# Changing a minibinder against an O-methyltransferase

The target is an O-methyltransferase from the Terrabacteria group.

Target sequence: MDELQGVQRPMHAERVSKCAAEYGFTASCDDLTGSFLRMLAANRRQSTILELGTGVGHSTAWLLDGMDQDSRLYSVEMDEQCSNIAREVLGDDPRLHLFAQDGGEYIEQHKSEQYDVIFADTWPGKFYLVEEVLGMVKPGGLYIIDDLNPQPNWPEDHEDKVSKLVSYLESREDFHLSKLNWSTGLILMTKKS

Starting binder: MNSVEVDEESMELVGKERRSFMYKAILRFEDETLTGYVIILDKGDSFKFYFTDEDYRQLAIEN

A model of the two together, with the target as the first chain:
């Protein structure tokens, strides 16, 4: 099965890729993960979504395309140049709140807040402050991470780091966990009600 | 108020990505010795430190 056959990429994801290329960025565009995130966003109404790691805005564009008009997306990126690219293409969407900020600082400042969906795509919220981020998930909400299946070009110590993270997440009794062989490997966790 | 003490001789670089560096280290926290991680974030004009146990649970944060 070709998982991308018949999947239409959002216009703004195309524009993000073009803008990033003009600034010399070779965006690694994971449309399998993007299309999945869009489906999850569309399956929820009036949701508050946190993205830790905007990058140049590719997954951000997919999330926005799935969200209804009453949903809000908070997206955090430490690299100012990447954040500026995302803002240039996506910044006029009133549902999007971009933070050019260290993800760890965002978590420290917002850890009493609750989100329907958290997509953790950077080290903060995975390899540190993970317990805090899991606490920011609403009952019935989702915590989502990707890049979990071994890849040929991984550094040697990356597999151990990922394995320890997976073991910790498996130990959580306050979440239901699913592991998917989708794209680079996903874990979805739903906080028990 | 507890702080984390790092056995600097035990520090082993186990990850680097963009401006973040992760070291595995022997730590002392609340009178216990444990293996954990030191994450160093290079903010350009300063450094920020995150200290975790081996399950990535937060022990301390230092600016």
């Amino acid at each position: 099965m070709d998982e991308l056959q018949g999947v239409q990429r959002p216009m703004h994801a195309e524009r993000v890729s073009k803008c990033a290329a003009e600034y010399g960025f070779t965006a690694s565009c994971d449309d399998l993960t993007g299309s999945f995130l869009r489906m999850l966003a569309a399956n929820r109404r009036q949701s508050t979504i946190l993205e830790l790691g905007t990058g140049v805005g590719h997954s951000t564009a997919w999330l926005l395309d799935g969200m209804d008009q009453d949903s809000r997306l908070y997206s955090v990126e430490m690299d100012e140049q990447c954040s500026n690219i995302a803002r240039e293409v996506l910044g006029d969407d009133p549902r999007l709140h971009l933070f050019a900020q260290d993800g760890g600082e965002y978590i420290e400042q917002h850890k009493s807040e609750q989100y329907d969906v958290i997509f953790a795509d950077t080290w903060p919220g995975k390899f540190y402050l993970v317990e805090e981020v899991l606490g920011m998930v609403k009952p019935g909400g989702l915590y989502i991470i990707d890049d979990l299946n071994p890849q040929p070009n991984w550094p040697e110590d990356h597999e151990d780091k990922v394995s320890k993270l997976v073991s910790y997440l498996e130990s959580r009794e306050d979440f239901h966990l699913s592991k998917l062989n989708w794209s680079t490997g996903l874990i979805l966790m739903t906080k028990k009600s | 108020m507890n702080s984390v003490e790092v056995d600097e001789e035990s520090m082993e670089l186990v990850g680097k990505e963009r401006r973040s560096f992760m070291y595995k280290a022997i730590l002392r926290f609340e009178d216990e010795t444990l293996t954990g991680y030191v994450i160093i974030l290079d903010k350009g004009d300063s450094f920020k430190f995150y200290f975790t146990d081996e399950d990535y649970r937060q022990l301390a944060i230092e600016n």

Nothing here comes from an experiment: all structures and effects on binding are computed predictions.

## L41K and D55N

Problem: Could L41K with D55N weaken the interaction with the target?

Solution: Yes, predicted binding falls sharply. The binder's strand residue L41 rests against target M78 and D102. Lysine keeps the M78 contact, forms a salt bridge with D102 and hydrogen-bonds to target Y128, but binder I39, Q58 and I61 lose contacts. Loop position 55 still meets target Y168. This mutant cannot separate the two changes, and the starting design remains the parent.

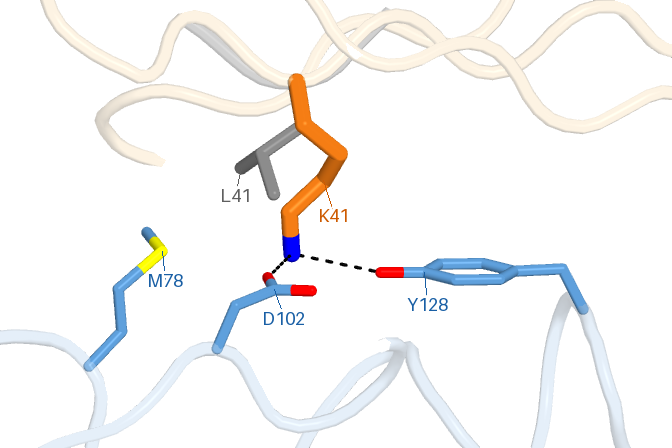
L41K beside target M78, D102 and Y128, with the old side chain gray, the new one orange and target residues blue. Only one of the repeated predictions is pictured each time, with dashes for its possible hydrogen bonds; the text follows the consensus of the predictions, so the two can differ.

## E9S

Problem: Could E9S boost affinity for the target?

Solution: No, it is predicted to reduce binding and is dropped. Neither side chain at this loop position touches the target steadily. Binder M22 loses contact with target F127, but the contacts do not explain why.

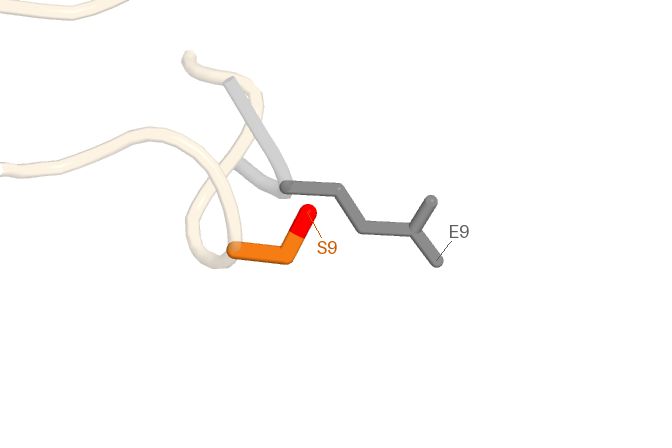
E9S, with no target residue near enough to draw.

## D55N

Problem: How would binding shift with D55N alone?

Solution: It is predicted to strengthen, and this mutant becomes the parent. Aspartate lies against target Y168, whereas asparagine only grazes it, and binder Y56 gains packing against target K161. Shedding a negative charge may suit this largely acidic surface. The result also implicates L41K in the earlier loss.

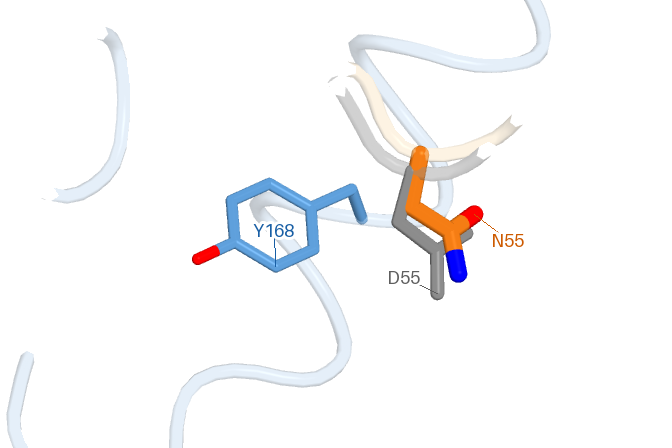
D55N beside target Y168.

## L41Y

Problem: Is L41Y favourable or unfavourable for binding?

Solution: Strongly unfavourable in the prediction, so leucine stays. Tyrosine meets the same target residues, M78 and D102. Binder R18 and R57 gain contacts, but I39 parts from target W123. The ring may fit poorly, though the contacts hardly explain so large a loss.

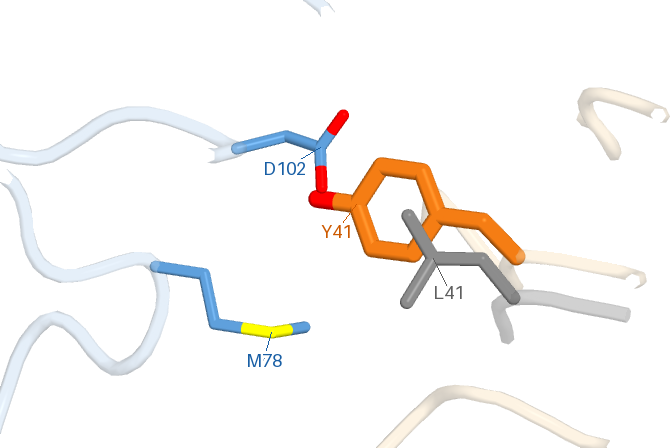
L41Y beside target M78 and D102.

## S20R

Problem: Relative to the parent, would S20R raise or lower binding?

Solution: It is expected to raise it, and R20 is carried forward. Serine on this strand touches only target W123. Arginine also lies against M78 and P124, forms a salt bridge with D102 and hydrogen-bonds to Y128. Binder E17 shifts to target T122 and the W123 backbone, while binder I39 and L41 lose some packing. Arginine's length probably lets it cover nonpolar surface while delivering charge to the acid.

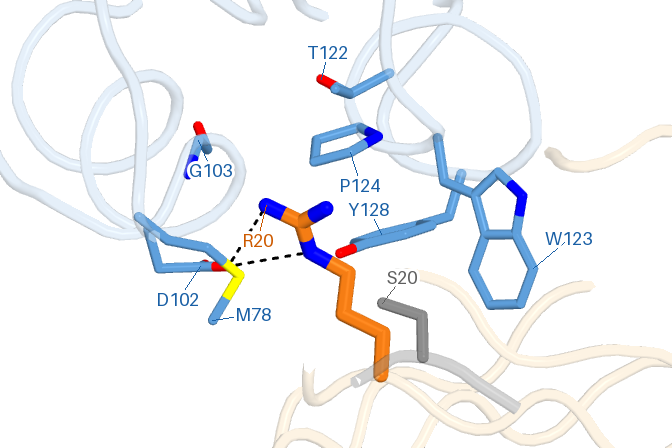
S20R among target M78, D102, W123, P124 and Y128.

## Y56F

Problem: Could Y56F weaken the interaction?

Solution: Unlikely; predicted binding stays similar, and the parent is kept. This loop residue loses its hydrogen bond to the backbone of target K161, but the ring still contacts F127, K161, K164 and L165. The hydroxyl therefore seems dispensable.

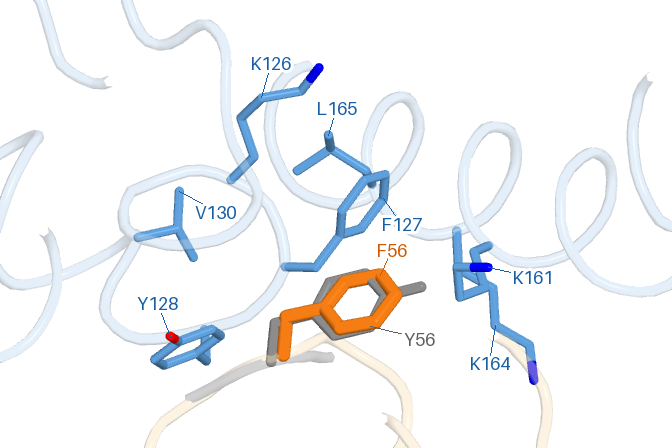
Y56F among target F127, K161, K164 and L165.

## R20A

Problem: Could R20A boost binding?

Solution: No, modelled binding drops steeply, so arginine stays. Alanine retains only target W123, giving up M78, P124, Y128 and the D102 salt bridge. Serine and alanine both fall short, which supports the idea that this position needs reach and charge.

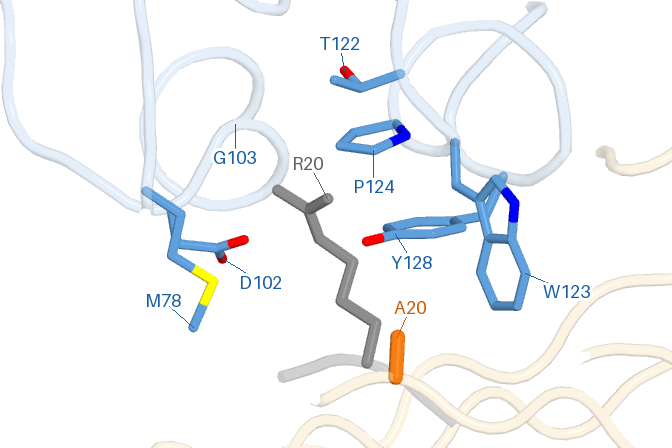
R20A among target M78, D102, W123, P124 and Y128.

## R19I

Problem: How would binding shift if the binder took on R19I?

Solution: It is predicted to weaken greatly, and the change is discarded. The parent's loop arginine leans on target M78. Isoleucine might seem a natural partner for methionine, but the mutant cannot be placed reliably on the target, leaving no new contacts to interpret.

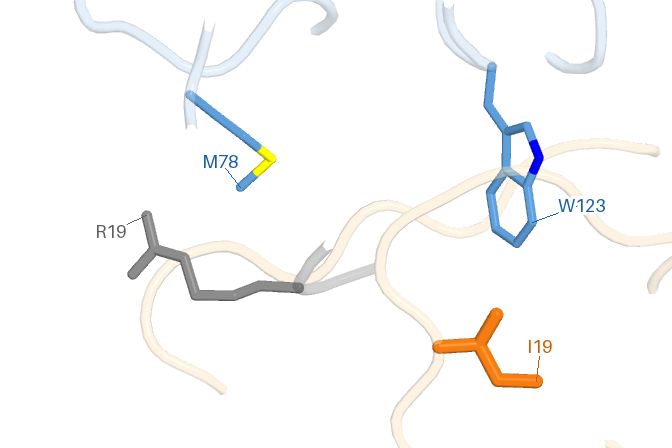
R19I laid onto the parent's pose, near target M78 and W123.

## N55Q

Problem: Is N55Q favourable or unfavourable?

Solution: Very unfavourable for predicted binding, so N55 remains. Asparagine only brushes target Y168, yet one extra methylene leaves the binder's position uncertain. The loop may prefer a shorter side chain, although the contacts cannot establish this.

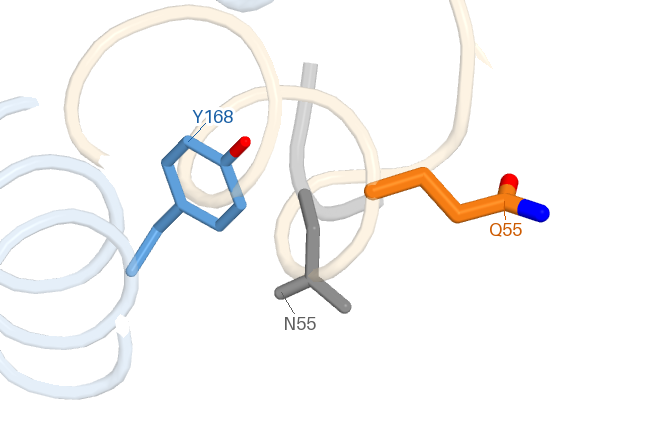
N55Q laid onto the parent's pose, near target Y168.

## G15L

Problem: Would G15L be expected to raise or lower binding?

Solution: Lower it substantially, by prediction, so glycine is kept. This strand glycine scarcely reaches target W123 and K161, while leucine presses against W123 and P155. However, binder E17 loses target T122 and its bond to the W123 backbone, and binder R18 leaves target M78. Both find other contacts, but the added bulk may disturb a better arrangement.

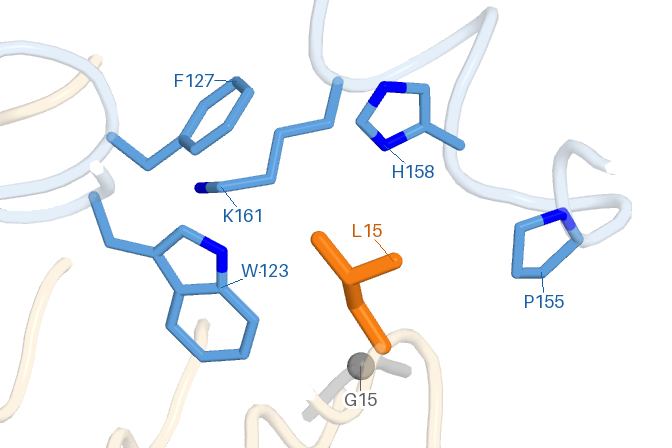
G15L near target W123, P155 and K161.

## V14I and K24R

Problem: Could V14I with K24R weaken the interaction?

Solution: Unlikely; computed binding is about level, and neither strand change is kept. Isoleucine touches target D157 as valine does. Arginine adds salt bridges to target D157 and D160 but, like lysine, sits near the positive K164. The cost of stripping water from these charges may offset their attraction.

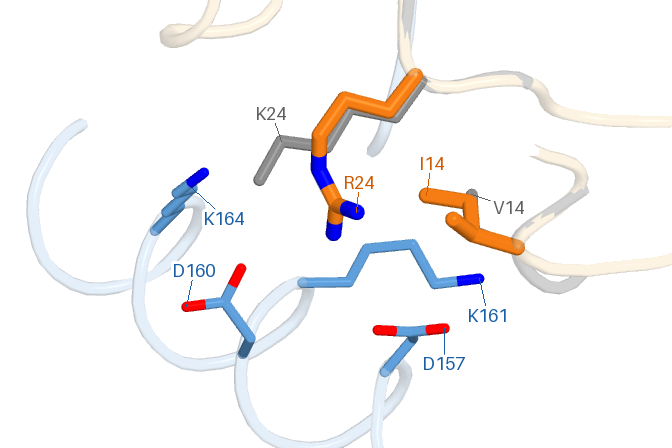
V14I and K24R near target D157, D160 and K164.

## R18Q and Q58I

Problem: Could R18Q with Q58I boost affinity?

Solution: Yes, predicted binding improves, and both loop changes join the parent. Position 18 swaps a salt bridge to target E77 for a hydrogen bond and still touches M78. Position 58 gives up a hydrogen bond to the backbone of target L129 and now packs against both Y128 and L129, while binder T52 leaves Y128. Isoleucine plausibly suits that hydrophobic patch, but neither change can be credited alone.

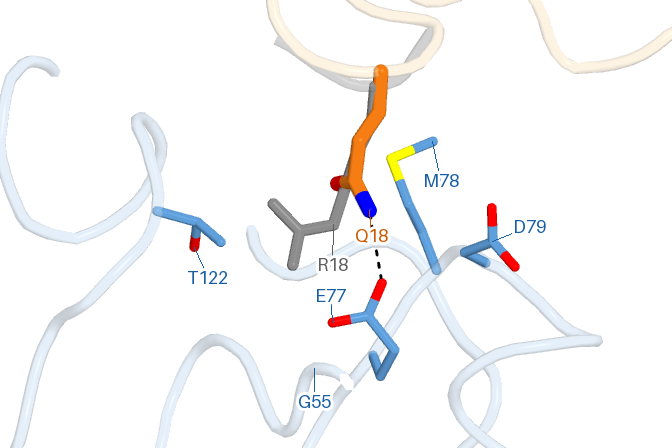
R18Q near target E77, M78 and D79.

## K16R

Problem: How would binding respond to K16R?

Solution: It is not expected to shift, and lysine stays. Both side chains at this strand position are positive and only skim target W123, so the interface probably notices little difference.

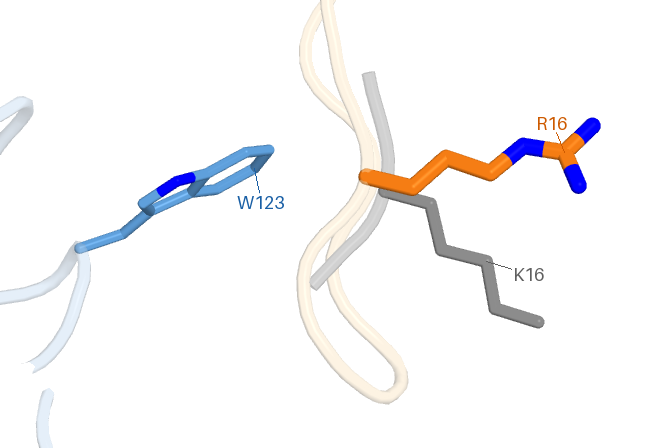
K16R near target W123.

## Y56L and I58Y

Problem: Is Y56L with I58Y favourable or unfavourable?

Solution: Neither; the prediction looks neutral, and the parent stands. Leucine keeps contact with target K161 and K164 but loses the hydrogen bond that Y56 makes to D160 in this parent. Y58 trades packing against target Y128 and L129 for a hydrogen bond from its own backbone to E131. Both changes may be tolerated, or their effects may cancel.

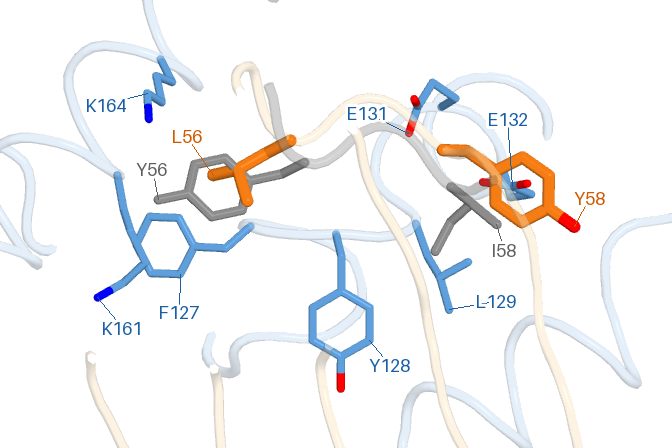
Y56L and I58Y near target Y128, L129, E131, K161 and K164.

## L41N

Problem: Relative to the parent, would L41N raise or lower binding?

Solution: It is predicted to lower it greatly, so leucine is retained. In this parent, L41 sits against target D102 and E105, whereas asparagine merely grazes M78. The binder shifts, gaining some contacts but losing the salt bridge from its K43 to target E105. Leucine's nonpolar shape may help seat this strand.

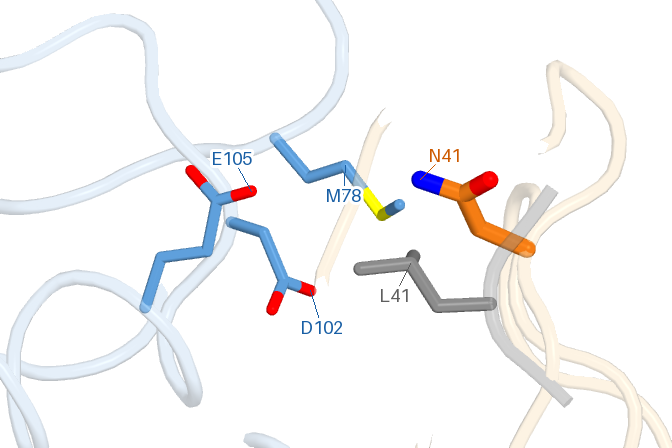
L41N near target M78, D102 and E105.

## What the target wants

The best design carries R18Q, S20R, D55N and Q58I. It is predicted to bind far better than the start, with a confidently modelled interface.

Final binder: MNSVEVDEESMELVGKEQRRFMYKAILRFEDETLTGYVIILDKGDSFKFYFTDENYRILAIEN

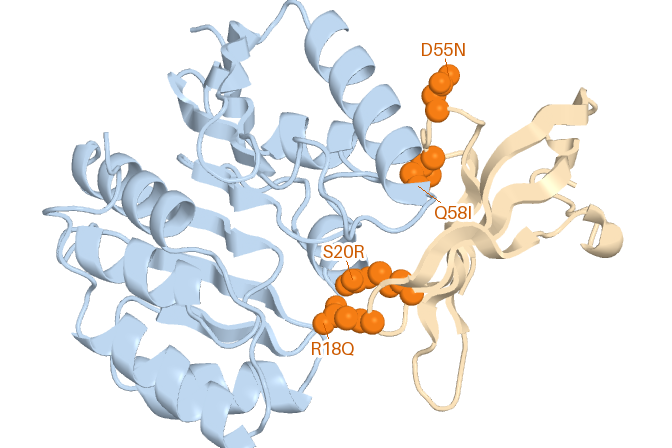
The final complex, with the target pale blue, the binder pale orange and the changed side chains as orange spheres.

The predictions favour a long, positive arginine at binder position 20, spanning target M78, W123 and P124 to reach D102. They favour leucine at 41, glycine at 15, arginine at 19 and asparagine at 55, along with polar Q18 and hydrophobic I58 as a pair. Position 56 seems to need packing against target K161 and K164 more than a hydroxyl. Binder K43, K48 and Y50 engage the acidic target patch of E105 and E108, though no mutant tests them.

The predictions argue against a small side chain at 20, bulk at 15, isoleucine at 19, glutamine at 55, serine at 9, and lysine, tyrosine or asparagine at 41. An added salt bridge is no guarantee of improvement, so judge each new contact alongside those it displaces.